The target is a cyclase from Actinomycetota, possibly a single domain of it.

Target sequence: MAETATETITIDASPDEVWNVAVDLEKYPEWARDIKDVTIHATDSDGRPSEVEFRASALGRSTHYTLQYRYGDEPRQLGWSMIRGDIQRSIDGAFTFVPTADGKTEVRYDLAIDLVVPLPGFVKRRAEVRILNTVRELKVRAEA

Starting minibinder sequence: LSPKALKFMRLLREFHEAHEKGDKAKMKEVSDAILESNFKEDDFTEEETEAIVDLALELFYNPI

This is the structural model for those sequences.
Amino acid sequence: MAETATETITIDASPDEVWNVAVDLEKYPEWARDIKDVTIHATDSDGRPSEVEFRASALGRSTHYTLQYRYGDEPRQLGWSMIRGDIQRSIDGAFTFVPTADGKTEVRYDLAIDLVVPLPGFVKRRAEVRILNTVRELKVRAEA
Amino acid sequence: LSPKALKFMRLLREFHEAHEKGDKAKMKEVSDAILESNFKEDDFTEEETEAIVDLALELFYNPI
Repeated sequence: MAETATETITIDASPDEVWNVAVDLEKYPEWARDIKDVTIHATDSDGRPSEVEFRASALGRSTHYTLQYRYGDEPRQLGWSMIRGDIQRSIDGAFTFVPTADGKTEVRYDLAIDLVVPLPGFVKRRAEVRILNTVRELKVRAEA
Repeated sequence: LSPKALKFMRLLREFHEAHEKGDKAKMKEVSDAILESNFKEDDFTEEETEAIVDLALELFYNPI
């Protein structure tokens, strides 16, 4: 059965500023600590990256995976699905960007993970916290 | 690392290898061993838990 992880934070920057950071995928290595390289393989009809390969590295190990990106306008949403990777299952995720009343941005990070391995609950919870640290890195970049 | 932490990490790596090979019998064997071991948070130090979680992220999760 698929597992879902959700984290919501408020970023002290305008929705346009946050969005522009999030969709600038080639700059992810500058602020997402685990991302080392980004390669754009395809763009959509609006010229935005639609198939993107990542090289990620944590704890001295390197993985490669390719995500298919989708762009939503209301609400602003950057969604993805894995089409190729080192991981056994497709992992779908999304950033959803909602303006707040005071001109800031509420960002929801959703991750749908279907794992074949029977991980104990405490490991899943700790892994989800670690995965959601990426939202905090986005906050730091967008507010800089 | 404690013998129990090393066992857990070995089982995770064995599952990953079996999955890469498509060895469904080995996957079931390792899955059963993980479940039977009944690993609990209190079995491990914070350092050991972090090592197990790091390995699980590397093997089974998308980092973004």

All structures and binding outcomes here are computed predictions, and none has been checked by experiment.

The first candidate carries Leu59→Glu in the binder's third helix, where the leucine has no steady contact with the target. Computed binding is essentially unchanged, and the starting design remains the incumbent, the best so far. The glutamate finds no partner either, which probably explains the indifference.

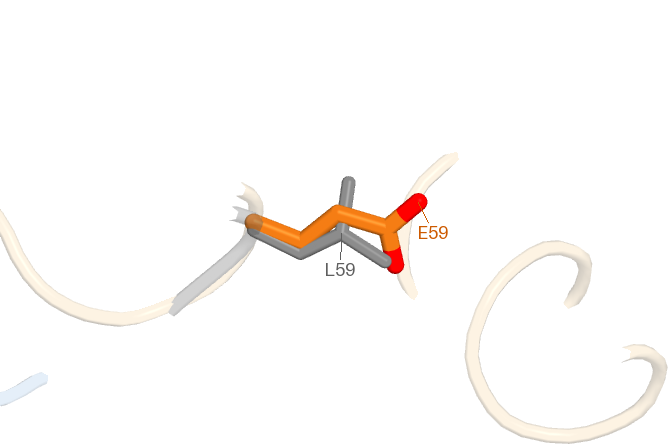
Binder Leu59→Glu, with the old side chain gray and the new one orange; target residues, blue in these close-ups, are too distant to appear here. Each close-up shows one of several predicted models, with close polar atoms joined by dashes; only those that persist from model to model count as bonds in the text.

Next come Phe15→His in the first helix and Glu58→Asp in the third. Phe15 lies against target Val116 and Val117, while Glu58 forms a salt bridge with target Arg61. Computed binding holds level, so neither substitution is kept. His15 retains both valines, the shorter Asp58 only grazes target Arg61 and Ile87, and binder Met27 reaches Val116. The salt bridge may be dispensable, or the changes may offset each other.

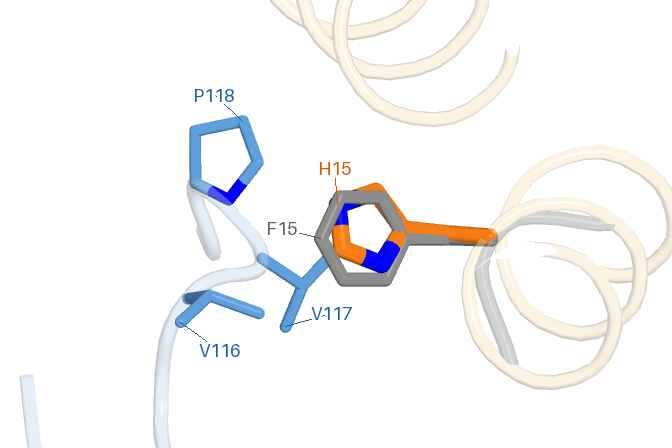
Binder Phe15→His beside target Val116, Val117 and Pro118.

Phe8→Leu is paired with Ile64→Asp. Phe8, in the first helix, covers target Pro120 and Val123; Ile64, at the tip of the binder's tail, touches target Tyr28, Ile35 and Thr134. Computed binding goes down. Leu8 reaches only the proline, and Asp64 merely brushes its neighbors. Both sites give up hydrophobic packing, so either could be responsible.

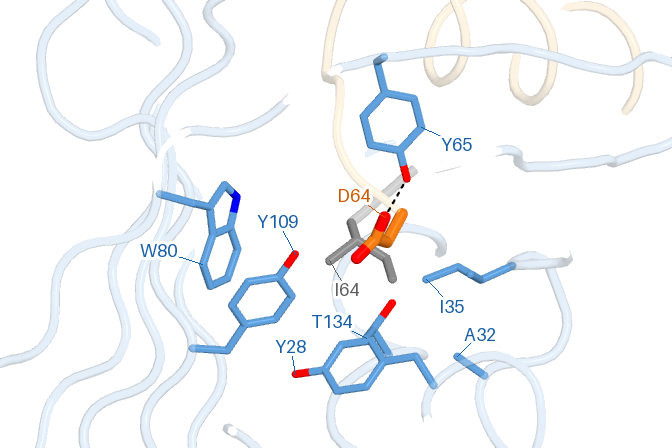
Binder Ile64→Asp among target residues including Tyr28, Ile35, Tyr65 and Thr134.

His19→Asp changes a first-helix residue that just skims target Val116. There is no real movement in computed binding, and the incumbent stays. Asp19 forms a salt bridge with target Arg89, but the attraction may only repay the cost of drawing the charges away from water.

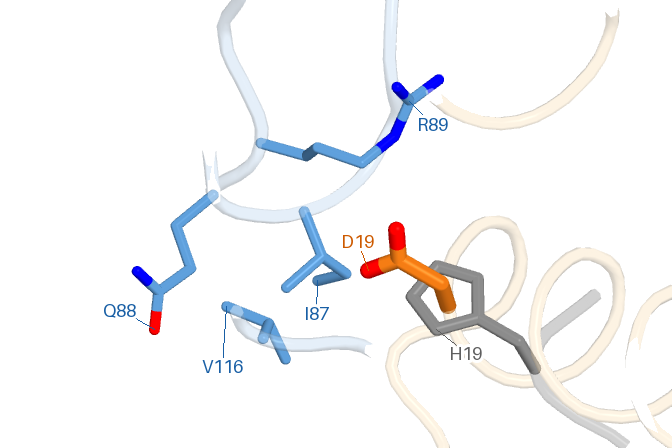
Binder His19→Asp near target Ile87, Gln88, Arg89 and Val116.

In the tail, Pro63→Met replaces a residue resting on target Tyr65. Computed binding goes up, and this candidate becomes the incumbent. Met63 keeps Tyr65 and adds target Ala56, Thr63, Gln88 and Ile91. Binder His19 and Phe60 also meet target Ile87, and Phe60 gains a backbone hydrogen bond with Gln88. The long, flexible side chain probably fills more space, while removing proline may let the backbone settle differently.

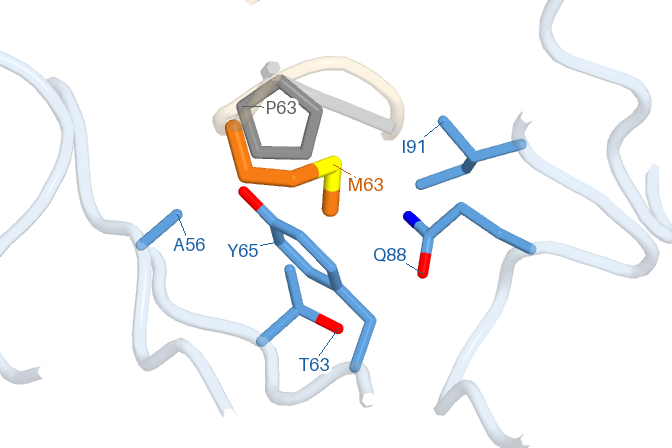
Binder Pro63→Met with target Ala56, Thr63, Tyr65, Gln88 and Ile91.

On this background, Glu50→Trp alters a third-helix residue in light contact with target Arg126 and Arg130. The result is a drop in computed binding. Trp50 lies against both arginines and target Leu59 and Val129, but the binder shifts, parting its Leu57 from target Ile131 and its His19 and Phe60 from target Ile87. The bulky ring seems to win local contacts at the expense of more useful ones.

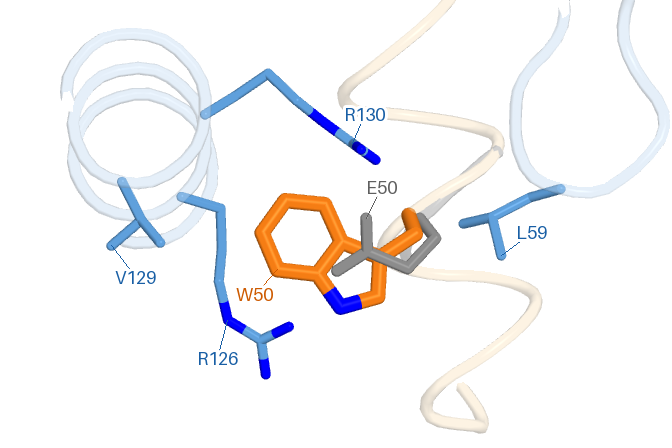
Binder Glu50→Trp with target Leu59, Arg126, Val129 and Arg130.

Ser31→Tyr falls in the second helix, where the serine sits against target Pro118. Computed binding declines. Tyr31 still touches the proline, but the binder moves, and its Leu35 loses Pro118 while its Leu57 loses target Ile131. A small residue here probably allows a close approach that an aromatic ring prevents.

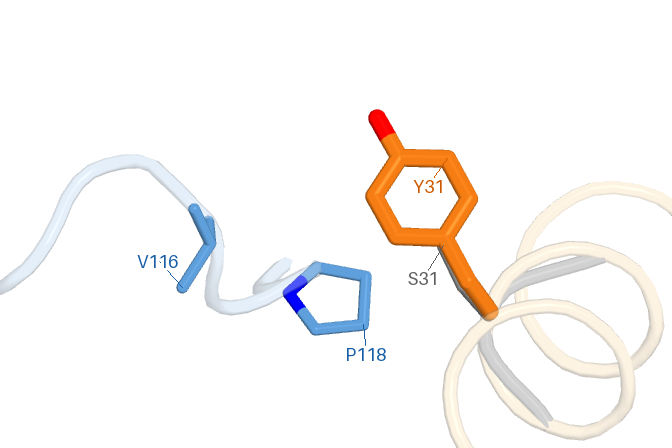
Binder Ser31→Tyr beside target Val116 and Pro118.

Another candidate combines Phe15→Met with Phe60→Gln. Phe15 contacts target Val116 and Val117; Phe60, in the third helix, contacts target Ile87, Leu115 and Val117, besides its backbone bond with Gln88. Together they send computed binding down. In a shifted pose, Met15 keeps only Val117 and Gln60 scarcely reaches target Asp114 and Val116. A polar amide is a poor match for this hydrophobic patch, although its effect cannot be separated from the methionine's.

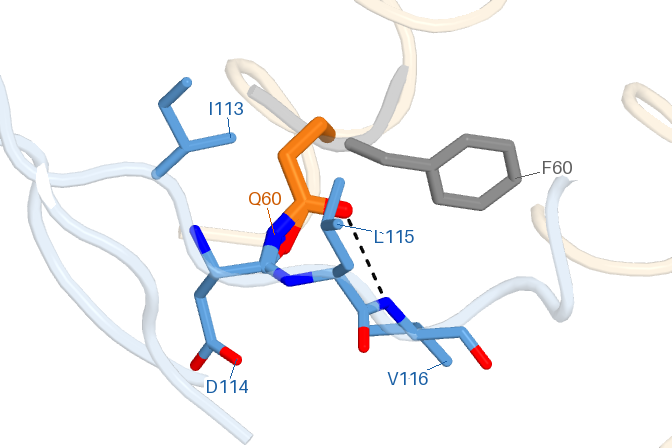
Binder Phe60→Gln near target Ile113, Asp114, Leu115 and Val116.

Ile34→Leu, Glu58→Arg and Ile64→Asp arrive together. Ile34, in the second helix, touches target Pro118, and Glu58 now touches target Leu59. Ile64 lies against target Leu111, Ile131 and Thr134, with a backbone hydrogen bond to Tyr65. Computed binding rises, and all three join Met63 in the incumbent.

Leu34 and Arg58 keep the same partners, whereas Asp64 moves to target Ala58 and hydrogen-bonds to the backbone of target Leu59. Binder Met63 trades target Tyr65 for Asp34, and binder Glu20 pairs with target Arg61. The rearranged tail may help, but no substitution can be credited alone; Ile64→Asp was also part of an earlier losing candidate.

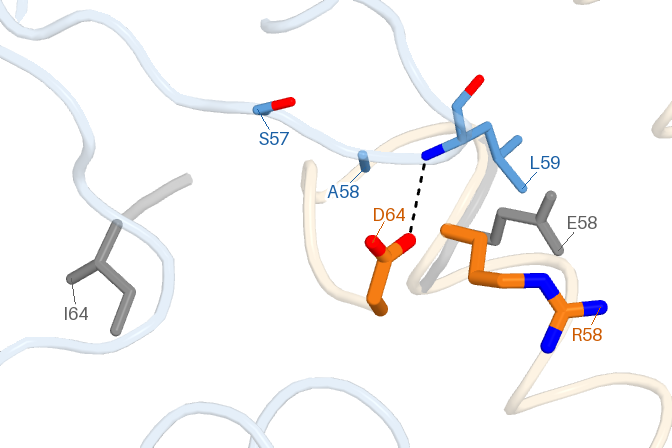
Binder Ile64→Asp and Glu58→Arg with target Ser57, Ala58 and Leu59.

The next combination is Glu20→Asn, Leu34→Phe and Glu50→Ser. In the incumbent, Glu20 has its salt bridge to target Arg61, Leu34 meets target Pro118, and Glu50 pairs with target Arg126 and Arg130. Computed binding falls steeply. No reliable pose emerges, so there are no new contacts to interpret. Lost charge pairing and crowding at Pro118 are both possible causes.

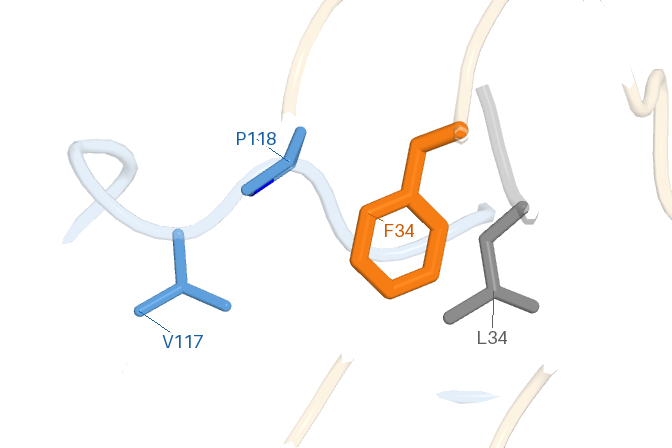
Binder Leu34→Phe with target Val117 and Pro118.

Met63→Trp changes the tail residue that now contacts target Asp34 and Ile131. Computed binding goes down sharply. The tryptophan settles instead on target Tyr65, Met82 and Ile91, while binder Arg58 loses target Leu59 and binder Phe60 loses target Leu115. The indole is probably too large for the methionine's place, and its relocation may disturb nearby packing.

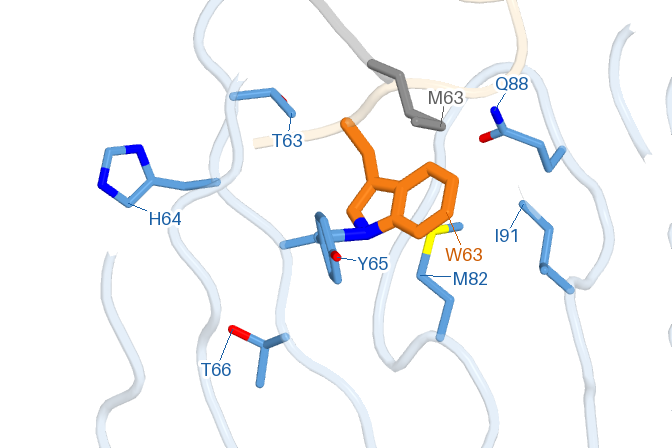
Binder Met63→Trp among target residues including Tyr65, Met82 and Ile91.

Val53→Tyr and Phe60→Met both lie in the third helix. Val53 nestles against target Val123, Arg126 and Ala127, and Phe60 against target Ile87, Leu115 and Val117. A large fall in computed binding follows. The binder shifts: Tyr53 exchanges Val123 for target Arg130, Met60 loses Val117, and binder Glu41 loses its salt bridge to Arg126. Tyrosine may wedge the helices apart, and methionine may cover the patch less well than a ring.

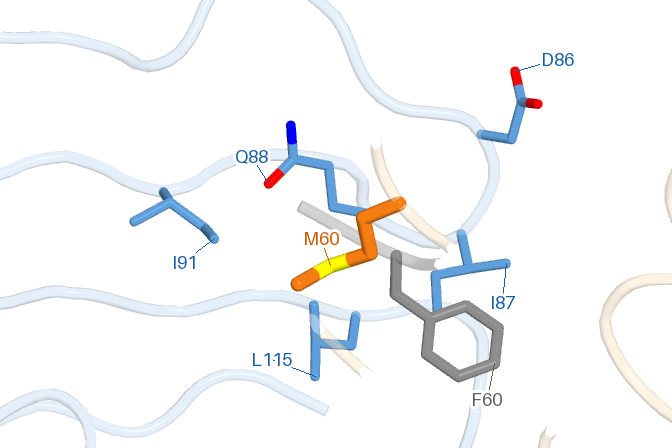
Binder Phe60→Met near target Asp86, Ile87, Gln88, Ile91 and Leu115.

Phe60→Val is then tried alone, replacing the ring that spans target Ile87, Leu115 and Val117. Computed binding ends up far lower. Val60 reaches only Val117, and the backbone hydrogen bond with target Gln88 is gone. Since valine is also hydrophobic, this isolated change suggests that the position needs size and reach as well.

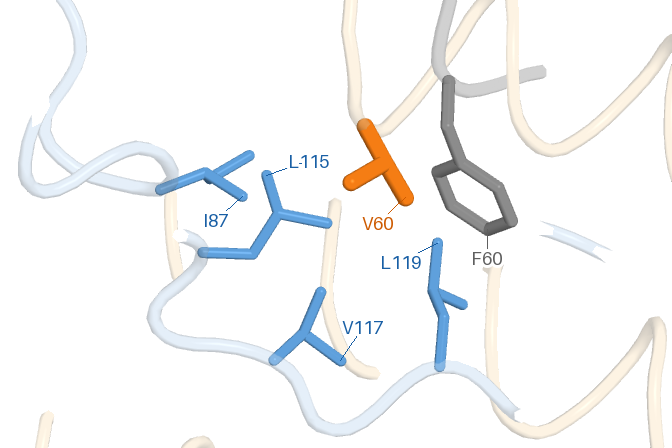
Binder Phe60→Val with target Ile87, Leu115, Val117 and Leu119.

Leu59→Phe revisits a binder position that now touches the target's own Leu59. Computed binding drops a long way. Phe59 has no steady partner, binder Phe60 loses target Leu115, and binder Asn62 loses its hydrogen bond to target Thr63. Glutamate was tolerated here when the position made no contact, so it may matter more in the current arrangement, but the contacts do not fully explain so large a loss.

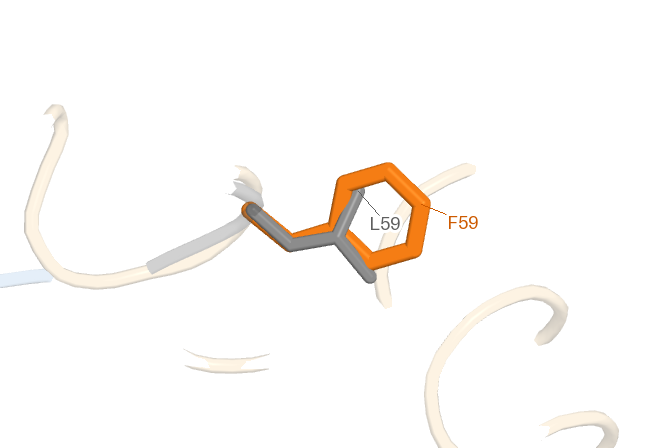
Binder Leu59→Phe, with no target residue near enough to be drawn.

Phe39→Gly and Glu41→Lys, in the loop before the third helix, are combined with Val53→Ala. Phe39 grazes target Pro120 and Phe122, Glu41 touches Phe122 and pairs with target Arg126, and Val53 meets target Val123, Arg126 and Ala127. Computed binding plunges, and the binder cannot be placed with confidence. Lysine could repel the arginine, glycine could loosen the loop, and alanine could leave a gap; their shares are unknown.

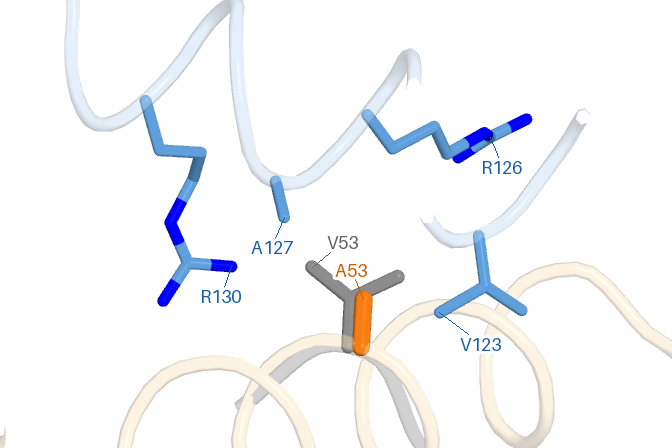
Binder Val53→Ala, overlaid on the incumbent's pose, with target Val123, Arg126, Ala127 and Arg130.

Asp64→Gln replaces the terminal residue that touches target Ala58 and bonds to the backbone of target Leu59. This takes computed binding down. Gln64 moves to target Tyr28 and Trp80, hydrogen-bonding to the tyrosine, and the whole binder shifts. Its Asp54 ends up near target Asp34 and its Arg58 near target Arg130, so repulsion between like charges may outweigh the new contacts.

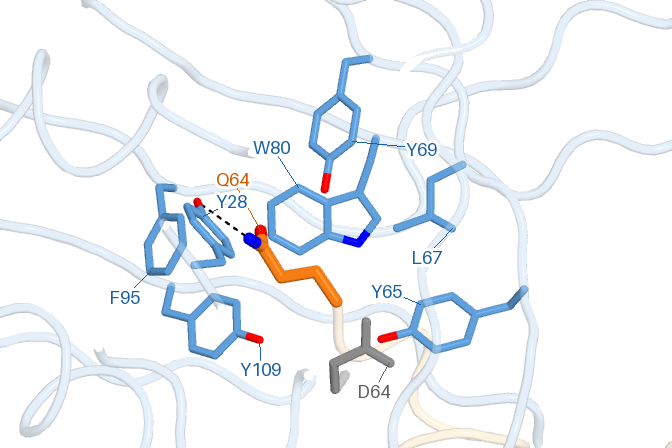
Binder Asp64→Gln among target residues including Tyr28, Tyr65 and Trp80.

Asn62→Gly and Met63→His alter adjacent tail residues. Asn62 hydrogen-bonds to target Thr63, and Met63 rests on target Asp34 and Ile131. Computed binding goes up, making this the incumbent. His63 keeps both partners, while Gly62 lightly skirts the surface. Binder Leu59 gains target Arg61, and binder Asp64 gains a backbone hydrogen bond with target Arg130.

Glycine may ease the tail's turn, and histidine may suit a partly acidic site, but neither is tested alone. The binder's Glu20 salt bridge and Phe60 backbone bond both disappear, suggesting that neither is essential.

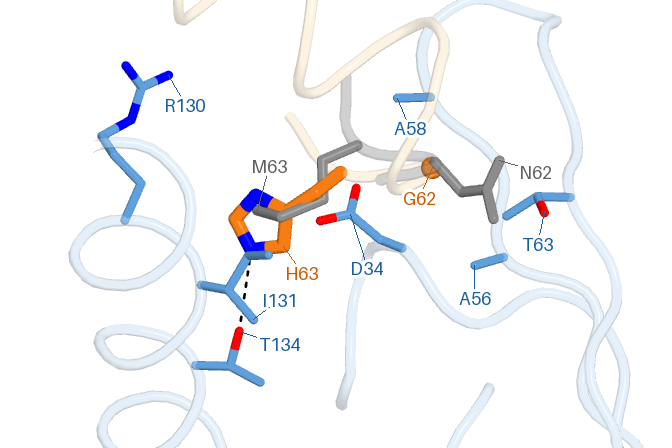
Binder Met63→His and Asn62→Gly with target residues including Asp34, Thr63, Arg130 and Ile131.

Phe15→Ala, Lys40→Ala and Phe60→Val make up another candidate. Phe15 now covers target Ile87, Val116 and Val117, the loop residue Lys40 brushes target Phe122, and Phe60 holds target Ile87, Leu115 and Val117. Computed binding goes down by a wide margin. The pose changes, leaving Ala15 in faint contact with Val117 and Val60 on target Ile113, while Ala40 still brushes Phe122. Removing both rings from one patch is a likely cause, consistent with Phe60→Val alone.

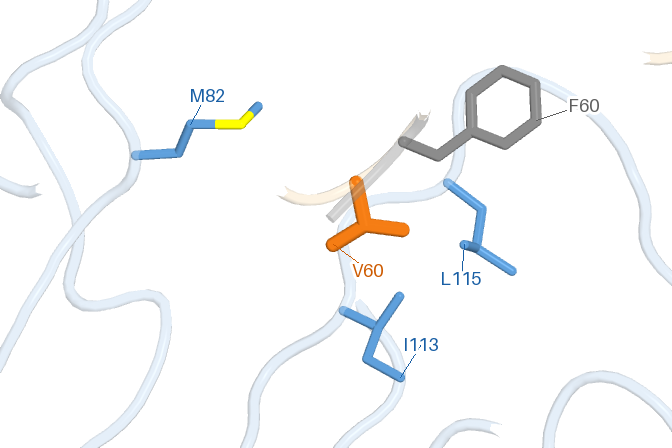
Binder Phe60→Val with target Met82, Ile113 and Leu115.

Ser31→Phe comes with Ile52→Glu. Ser31 sits against target Pro118, and Ile52, in the third helix, only just reaches target Val123. The loss in computed binding is severe, and no dependable pose is found. A ring at position 31 may obstruct the approach, as tyrosine seemed to, and a charge at position 52 may upset hydrophobic packing.

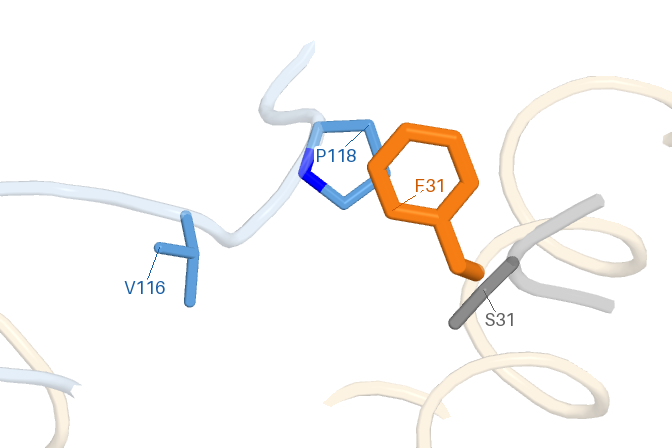
Binder Ser31→Phe beside target Val116 and Pro118.

The best design overall is the incumbent established by Asn62→Gly and Met63→His. It differs from the start by Ile34→Leu, Glu58→Arg, Asn62→Gly, Pro63→His and Ile64→Asp. Its computed binding is far above the starting design's, and its interface is predicted with confidence.

Final sequence: LSPKALKFMRLLREFHEAHEKGDKAKMKEVSDALLESNFKEDDFTEEETEAIVDLALRLFYGHD

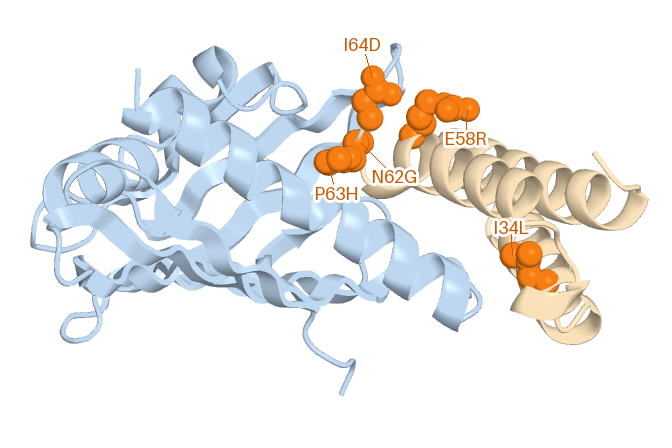
The final complex, with the target pale blue, the binder pale orange and the side chains that differ from the start as orange spheres.

The predictions favor a binder that covers the target's hydrophobic stretch from Leu115 to Pro120, along with nearby Ile87. Binder Phe8, Phe15, Phe60 and Tyr61 supply aromatic rings for this. The evidence is clearest for Phe60, since every candidate replacing it fares worse, whereas histidine at position 15 is tolerated in one pairing. Around target Pro118, the favored arrangement is a small residue at binder position 31, with aliphatic side chains at 34 and 35.

Along the target helix from Phe122 to Ile131, the best model places binder Phe44, Thr49, Val53 and Leu57 against the surface, while the acidic Glu41, Glu46 and Asp54 pair with target Arg126 and Arg130. Most of these roles rest on modelled contacts, as none of those binder residues is varied alone. Every improvement includes a change in the tail, where the predictions favor Gly62, His63 against target Asp34 and Ile131, and Asp64 making backbone hydrogen bonds with target Asp34 and Arg130.

The predictions disfavor bulky rings at binder positions 31, 50 and 59, tryptophan at 63, glutamine at 64, and a smaller side chain at 60. Less certainly, because the substitutions come in groups, they also disfavor resizing Val53 or removing the acids that face the target's arginines. Extra local contacts tend not to raise computed binding when they displace the rest of the interface.